Mutating an antibody Fv against a Cardamine amara pentatricopeptide repeat protein

The target was a pentatricopeptide repeat-containing protein from Cardamine amara subsp. amara, possibly a single domain of it: MRESGLEPDSATFVSVLSAFAQTGAISLGSWVHQYIVCEGIDLNVKLGTALINLYSRCGDVGKAREVFDKMKETNVAAWTAMISAYGTHGYGKEASITF

The starting Fv, with its heavy and light chains each numbered sequentially: VH: EVQLVESGGGLVQPGRSLRLSCTTSGFTFSDYFMSWFRQAPGKGLEWVGFIINIEDWTTAEYAAFVKGRFTISRDDSRSIAYLQMTSLKPEDTAVYYCSRYDRRYRIYGYWGQGTLVTVSS VL: DILMTQTPLSLSVTPGQPASISCKSSQSNPFLRKLTRYYWYLQKPGQSPQLLIYETSKRYSGVPERFSGSGSGTDFTLKIRRVEAEDVGVYYCMQLLVARSTFGQGTKVEIK

This is the structural model for those sequences.
Amino acid sequence: MRESGLEPDSATFVSVLSAFAQTGAISLGSWVHQYIVCEGIDLNVKLGTALINLYSRCGDVGKAREVFDKMKETNVAAWTAMISAYGTHGYGKEASITF
Amino acid sequence: EVQLVESGGGLVQPGRSLRLSCTTSGFTFSDYFMSWFRQAPGKGLEWVGFIINIEDWTTAEYAAFVKGRFTISRDDSRSIAYLQMTSLKPEDTAVYYCSRYDRRYRIYGYWGQGTLVTVSS
Amino acid sequence: DILMTQTPLSLSVTPGQPASISCKSSQSNPFLRKLTRYYWYLQKPGQSPQLLIYETSKRYSGVPERFSGSGSGTDFTLKIRRVEAEDVGVYYCMQLLVARSTFGQGTKVEIK
């Protein structure tokens, strides 16, 4: 926990979200995303990228884009994840405009 | 002193709409998430949904039974939360409560007195 | 979806005697169990719910010391050491994940 040091840290969230993305567990991943938002955990580049990949693999490109737009910092990994989400799901025009 | 007062309940026919208000005072409304709960006559408590705002992120979430029929909104300038109900069904008959969510302690510690919604032909 | 199962659903207690209410969560995901918090509420006749216990065992402000909460994993207990007439009402356990709440069925406590 934040008060006791028993709460999961950012790296743990990245690992769990990556596992949920690989198994297609979007409802579980969505609960973790909501936890991150409600607890005020910063969407750093790694965490935001993990969420983008989760929603992309689950076919929710709209949610992936919402995450991308809310990230305070982005890098090549985050941009690549968003481009891949658009390309994989047939949104090539949107990918062009974004980049 | 913290106050939450629900209003807007009443008798309504199935298929109709109703908007409930949760008027608050005694605290900085924008610092809190707001939830709606309900309790059918003689039944237990049930969460309806919530609305959060964190900086520029405002979103609402709902229990599965809502199925797109209800919308929660908030007006931070007036310190009011709303529950817009549409396509009302007899099973929506309940006392509706609002409560504020304290993120620091993760509690629903303050509740309104409730407003009764009766959905009947 | 996640269920909270309370036992018993009804309890008649002689004044001054102890009462105990159990609650079990159906949350199966180990990671989500870590994020989930557990609560006890009392709804006195004709009143709104009032918080008694938060985070399994912490008494909310103004709650008498005769109320105590305990538990671990998915099993939680509320104890009232010495039931008083003012303790009558329906007791609910609640689990909270990200402000989403799920209540148990309620336990009606009344005085013999």

Every structure and every effect on binding described here was predicted by computation, and none was measured.

1. Heavy F33W + light L35T made the Fv less likely to bind, by the model, and the starting design remained the parent. Heavy Phe33 in CDR-H1 had rested against target Cys38, while light Leu35 in CDR-L1 had covered target Pro8 and Tyr35. The variant could not be placed reliably on the target, so its new contacts were unknown. Tryptophan may have been too bulky, or the smaller, polar threonine may have been a poor partner for the proline and tyrosine rings, but the effects could not be separated.

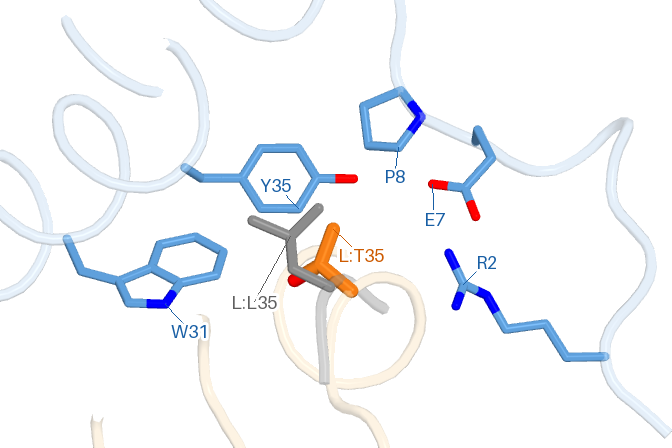
Light L35T near target Arg2, Glu7, Pro8, Trp31 and Tyr35, with the old side chain in gray, the new one in orange and the target's residues in blue. Dashes in these pictures mark polar contacts in a single prediction; the description keeps to bonds found in a majority of the models.

2. With heavy Y101H, in CDR-H3, the model judged binding less likely, and the mutation was dropped. The tyrosine had only grazed target Glu39, yet the histidine variant had no dependable binding geometry. So slight a contact did not explain the result. The larger ring may have helped to support the loop itself.

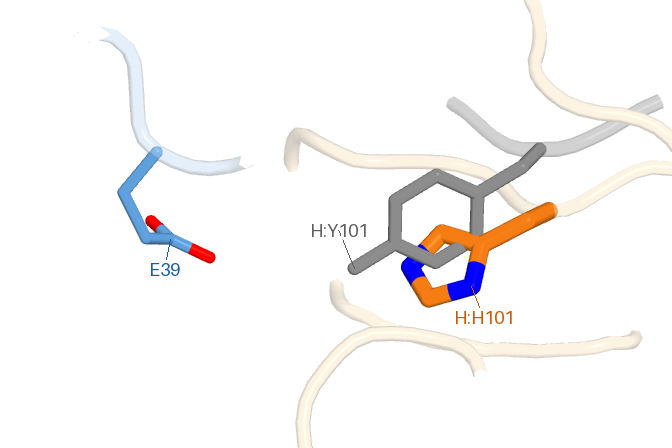
Heavy Y101H beside target Glu39.

3. Light R37Y lowered the predicted likelihood of binding and was not kept. Light Arg37 in CDR-L1 had formed a salt bridge with Glu7, in a loop near the start of the target chain. Tyrosine could still donate a hydrogen bond, but it had no positive charge to pair with the carboxylate. That loss was a plausible cause, although there was no trustworthy complex in which to check it.

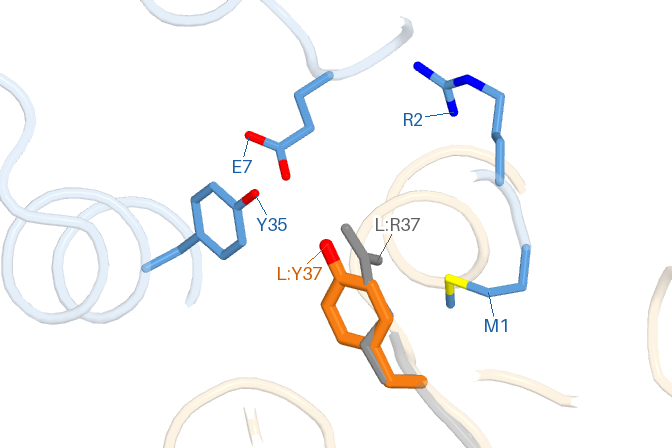
Light R37Y with target Met1, Arg2, Glu7 and Tyr35.

4. The variant heavy R106I + light R100S came out less likely to bind in the model, leaving the parent in place. Heavy Arg106 in CDR-H3 had made salt bridges to target Glu3, Glu7 and Glu39, and light Arg100 in CDR-L3 had hydrogen-bonded to target Gln34. No clear pose emerged after the change. Isoleucine offered the acidic cluster only hydrocarbon, and serine was perhaps too short to reach the glutamine. Either mutation, or both, could have been responsible.

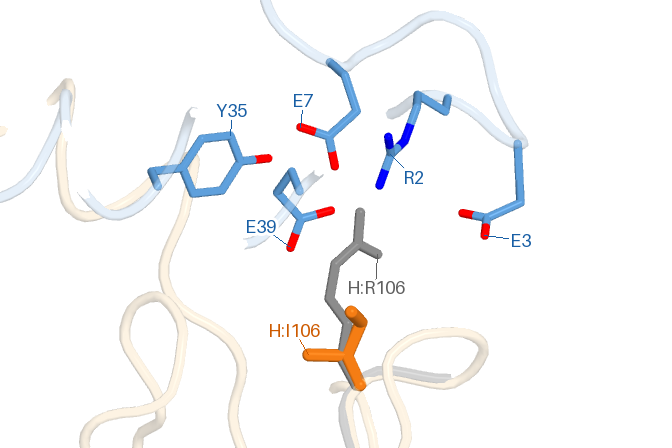
Heavy R106I, overlaid on the parent's pose, among target Arg2, Glu3, Glu7, Tyr35 and Glu39.

5. Heavy R103L was predicted to be less likely to bind than the parent and was set aside. This CDR-H3 arginine had hydrogen-bonded to the backbone of target Cys38, near the end of a helix, where carbonyls are often free to accept a bond. The leucine side chain had no donor to offer, which may be why the variant found no convincing placement.

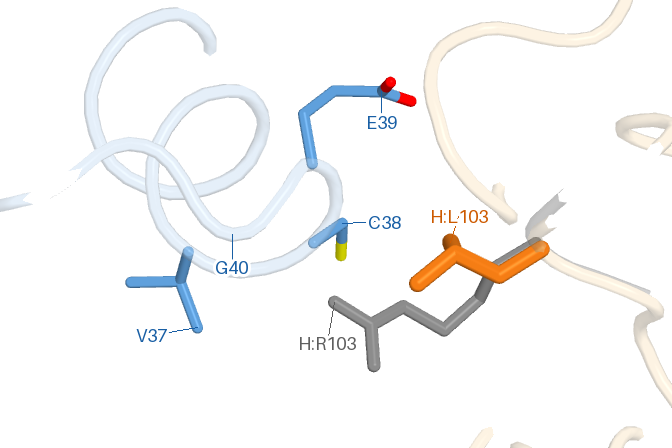
Heavy R103L, laid onto the parent's pose, with target Val37, Cys38, Glu39 and Gly40.

6. At the same position, heavy R103Y also made binding less likely by the model, so arginine stayed. The pose was again uncertain, with no evidence that the hydroxyl took over the bond to the backbone of target Cys38. Together with the leucine result, this suggested that neither bulk nor just any donor was enough. The site seemed to suit arginine's flexible reach, its charge, or both.

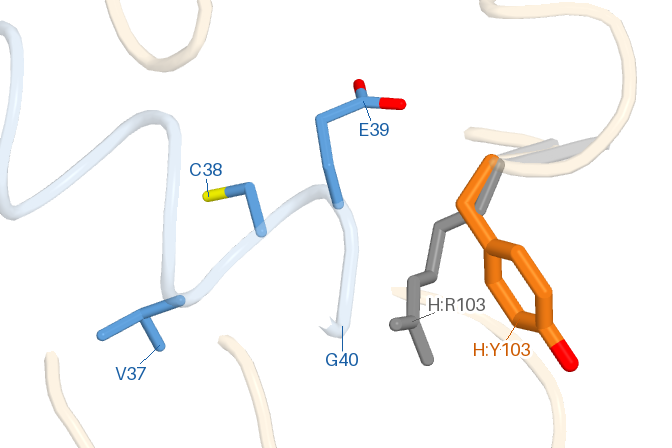
Heavy R103Y, superimposed on the parent's pose, beside target Val37, Cys38, Glu39 and Gly40.

7. Heavy R104K left the predicted likelihood of binding about the same, and the parent was retained. Heavy Arg104 in CDR-H3 had merely brushed target Glu3, and lysine made no consistent contact. The swap preserved the charge and gave up very little, as would fit a side chain at the margin of the interface.

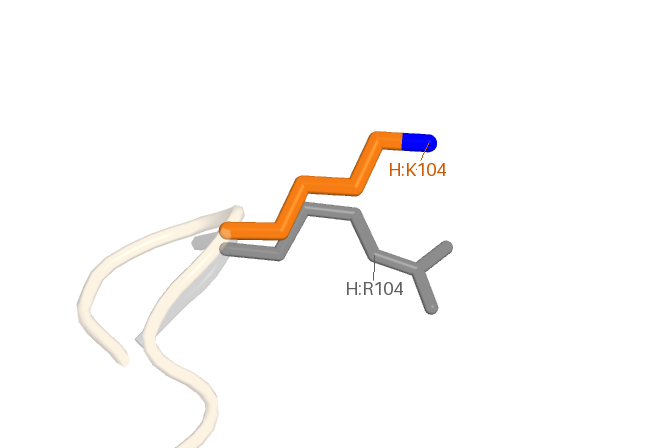
Heavy R104K, with no target residue near enough to be drawn.

8. For heavy D56E + light F31G, binding was less likely according to the model, and neither mutation was carried forward. Heavy Asp56 in CDR-H2 had used its backbone to hydrogen-bond to target Lys70, something glutamate could in principle also do. Light Phe31 in CDR-L1 had sat in a largely nonpolar patch formed by target Pro8, Thr12, Phe13, Val16 and Val32. Glycine removed that ring and probably loosened the loop. It was the stronger suspect, but the variant gave no reliable structure and neither change was tested alone.

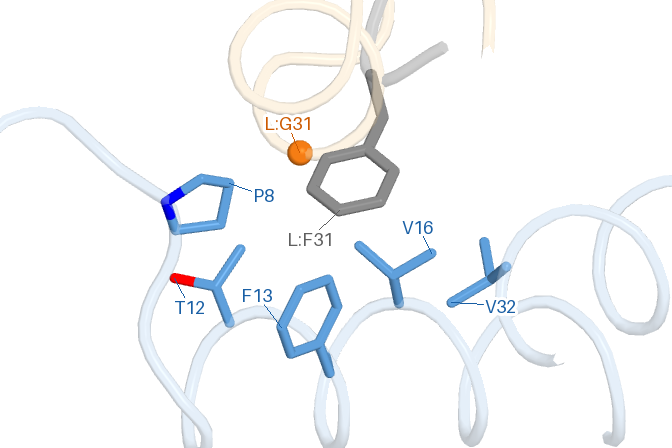
Light F31G with target Pro8, Thr12, Phe13, Val16 and Val32.

9. Heavy R104S + light L35I was more likely to bind, by the model, and became the new parent. Heavy Ser104 had no stable contact where arginine had skimmed target Glu3. Light Ile35 lay against target Pro8 and Tyr35, as leucine had, keeping the nonpolar character that threonine had reduced in variant 1. Elsewhere, heavy Arg103 gained packing against target Cys38. A smaller neighbor may have let that arginine settle, or isoleucine may have fitted its patch better, so the credit belonged to the pair.

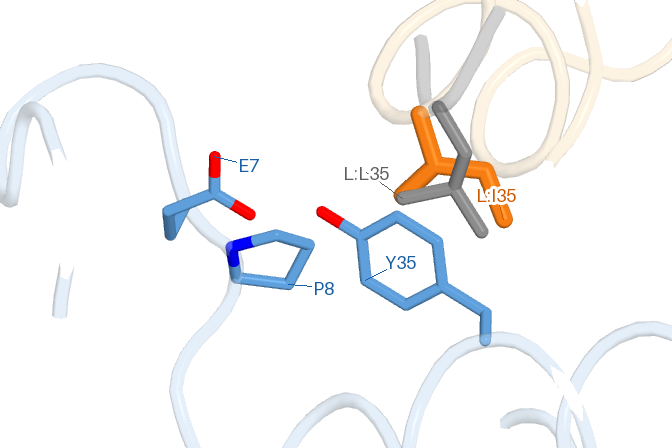
Light L35I next to target Glu7, Pro8 and Tyr35.

10. Light L97M + V98I, both in CDR-L3, made predicted binding far less likely and was discarded. Light Leu97 had leaned on target Trp31, and light Val98 on Gln34, Tyr35 and Cys38 of the same target helix. Both replacements were hydrophobic and looked conservative, yet the model could no longer position the Fv with confidence. One reading was that this loop lay too close to the helix to accept a longer or bulkier side chain.

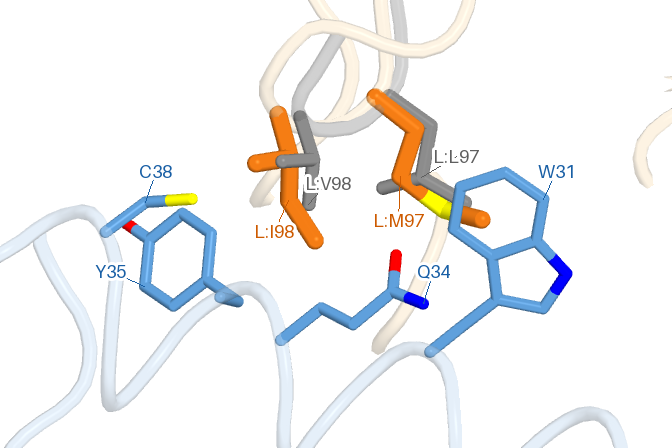
Light L97M + V98I with target Trp31, Gln34, Tyr35 and Cys38.

11. The model rated heavy I54L + light L97V less likely to bind, so the parent did not change. Heavy Ile54 in CDR-H2 had been in contact with target Val37, and light Leu97 with target Trp31. The new contacts could not be established. Moving a branch point or shortening a side chain could have spoiled either fit. Light position 97 had now fared poorly with both methionine and valine, which hinted at a need for leucine's shape, though each had come with another mutation.

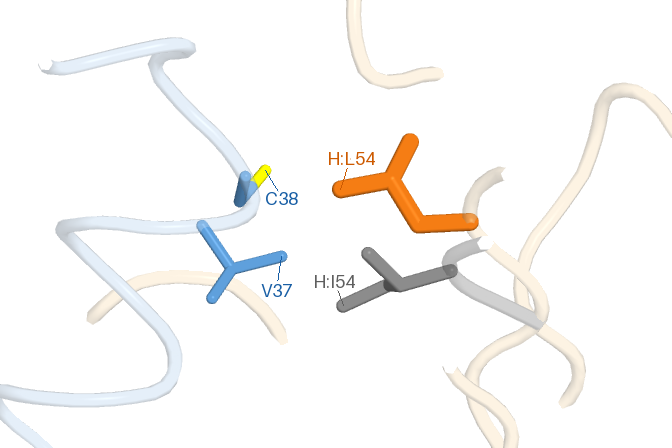
Heavy I54L near target Val37 and Cys38.

12. Light V98G made the design far more likely to bind in the model's estimate, and it was adopted as the parent. Where valine had pressed against target Gln34, Tyr35 and Cys38, glycine hardly touched them. Heavy Ile52 gained contact with target Val37, while heavy Glu61 lost its hydrogen bond to target Gln34 and heavy Arg103 lost its packing against target Cys38. Those contacts alone did not account for so large a gain. Valine may have crowded the helix, or glycine may have allowed a better backbone conformation. Both ideas agreed with variant 10, which had carried the larger isoleucine here.

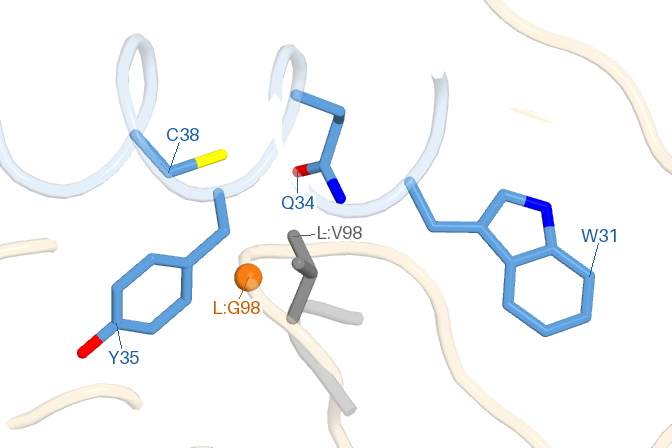
Light V98G facing target Trp31, Gln34, Tyr35 and Cys38.

13. Heavy S104E + light A99Q reduced the computed likelihood of binding and was not retained. In the current parent, heavy Ser104 had a backbone-to-backbone hydrogen bond with target Met1, and the backbone of light Ala99 in CDR-L3 bonded to target Gln34. In the variant the pose shifted and both bonds disappeared: the glutamate had no lasting contact, and the glutamine only just reached target Cys38 and Glu39. Target Gln34 gained packing from heavy Ile52 and a hydrogen bond from heavy Glu61, light Ile35 met target Trp31, and heavy Arg106 moved away from the like charge of target Arg2. However, heavy Ile52 lost target Val37, and heavy Trp57 lost target Lys70. One or both larger side chains apparently displaced an arrangement worth more than the new contacts.

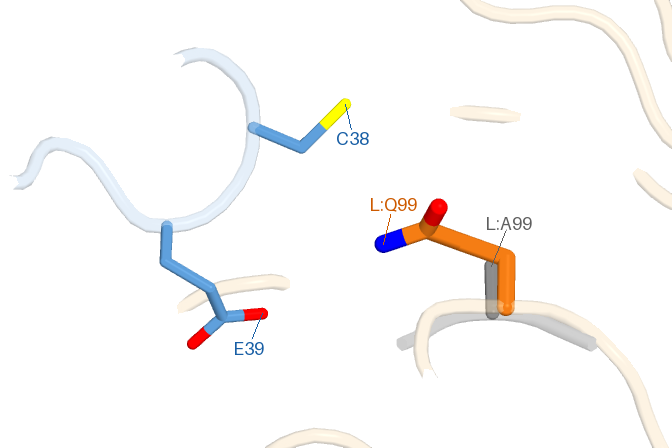
Light A99Q with target Cys38 and Glu39, the parent being laid onto the variant's pose.

14. With heavy W57Q + light F31Q, the Fv was far less likely to bind by the model, and the parent stood. Heavy Trp57 in CDR-H2 had spanned target His33, Val37 and Lys70, while light Phe31 had occupied the patch of target Pro8, Thr12, Phe13, Val16 and Val32. No well-defined complex remained. Flexible, polar glutamines were probably poor substitutes for broad aromatic surfaces. This matched the result with glycine at light position 31, although each ring's share of the loss was unknown.

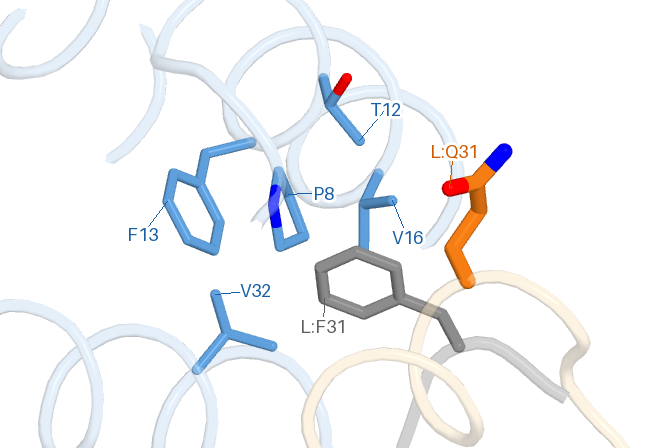
Light F31Q among target Pro8, Thr12, Phe13, Val16 and Val32.

15. Heavy I52Y + I107N raised the predicted likelihood of binding, and the variant took over as parent. In CDR-H2, heavy Tyr52 kept isoleucine's contact with target Val37 and extended to target Gln34. Nearby, heavy Trp57 traded target Val37 for Val67, and heavy Thr58 began hydrogen-bonding to target Glu66 through both backbone and side chain. Heavy position 107 in CDR-H3 had no persistent target contact before or after. The new contacts pointed to the tyrosine resettling CDR-H2, but an indirect contribution from the asparagine could not be excluded.

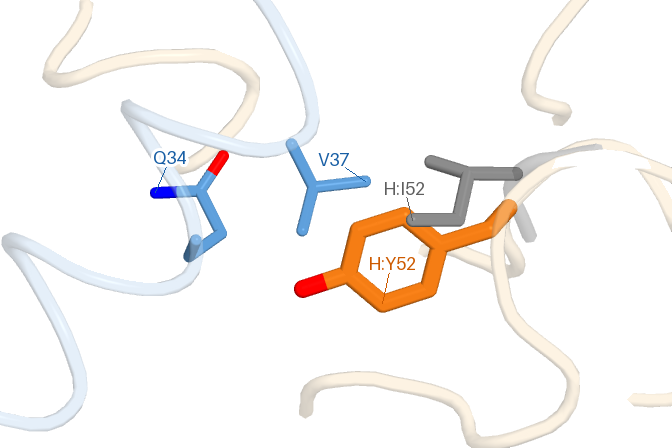
Heavy I52Y beside target Gln34 and Val37.

16. Light L32I, in CDR-L1, was about as likely to bind as the parent, by the model, and was not taken up. Leucine had nestled against target Leu28 and Trp31, whereas isoleucine made only glancing contact with target Leu28 and Val32. New packing appeared between heavy Trp57 and target Val37, light Asn29 and target Leu28, and light Leu97 and target Tyr35. Meanwhile heavy Tyr52 lost target Gln34, and heavy Thr58 lost its bonds to target Glu66. The gains and losses seemed to cancel.

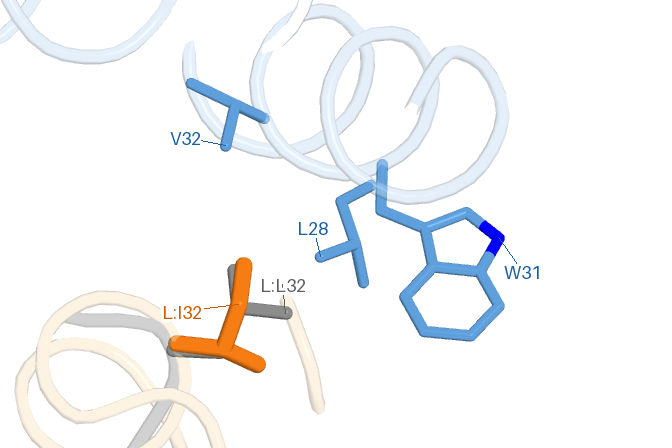
Light L32I with target Leu28, Trp31 and Val32.

The best design overall was variant 15, carrying heavy I52Y + R104S + I107N and light L35I + V98G. The model found it far more likely to bind than the starting Fv and was confident in its interface.

Its sequence: VH: EVQLVESGGGLVQPGRSLRLSCTTSGFTFSDYFMSWFRQAPGKGLEWVGFIYNIEDWTTAEYAAFVKGRFTISRDDSRSIAYLQMTSLKPEDTAVYYCSRYDRSYRNYGYWGQGTLVTVSS VL: DILMTQTPLSLSVTPGQPASISCKSSQSNPFLRKITRYYWYLQKPGQSPQLLIYETSKRYSGVPERFSGSGSGTDFTLKIRRVEAEDVGVYYCMQLLGARSTFGQGTKVEIK

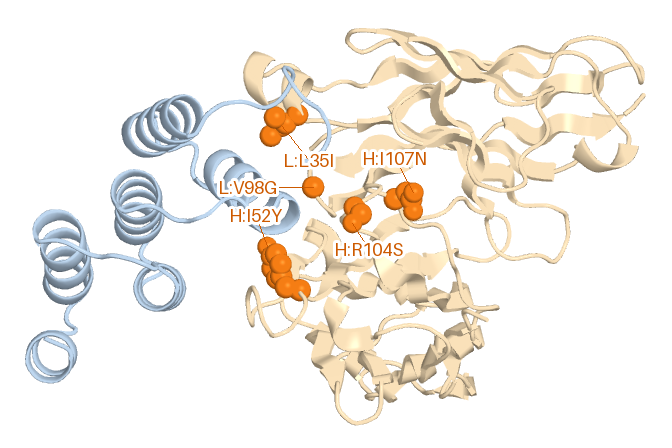
The whole final complex, with the target in pale blue, the binder in pale orange and the side chains that differ from the start as orange spheres.

Overall, the predictions favored aromatic and aliphatic side chains across the target's helical surface. Light Phe31 filled the patch around target Phe13 and Val16, and heavy Trp57 lay against target His33, Glu66, Val67 and Lys70. Light Leu32, Leu97 and Arg100 covered target Trp31, and light Ile35 met target Pro8 and Tyr35. The rings of heavy Phe33, Phe50 and Tyr52 lined the stretch containing target Gln34, Val37 and Cys38.

Among polar contacts, they favored arginine at heavy 106, facing target Glu7 and Glu39, and at heavy 103, bonding to the backbone of target Val37 and Cys38. Arginine was also preferred to tyrosine at light 37, although its original salt bridge was not among the final contacts. Heavy Thr58 supplied hydrogen bonds to target Glu66. The clearest single-mutation gain came from glycine at light 98, whose neighbors, light Leu97 and Ala99, bonded to target Gln34 through their backbones in the final model.

The changes to avoid, by these predictions, were neutral replacements for the arginines at heavy 103, heavy 106 and light 37, histidine at heavy 101, loss of the rings at light 31 and heavy 57, and extra length or bulk at light 97 to 99. Several of those lessons rested on paired mutations and were less certain for any one position. The model preferred a binder with broad rings on the nonpolar patches, positive charge toward the glutamates, and a compact CDR-L3 tip against the helix bearing target Gln34.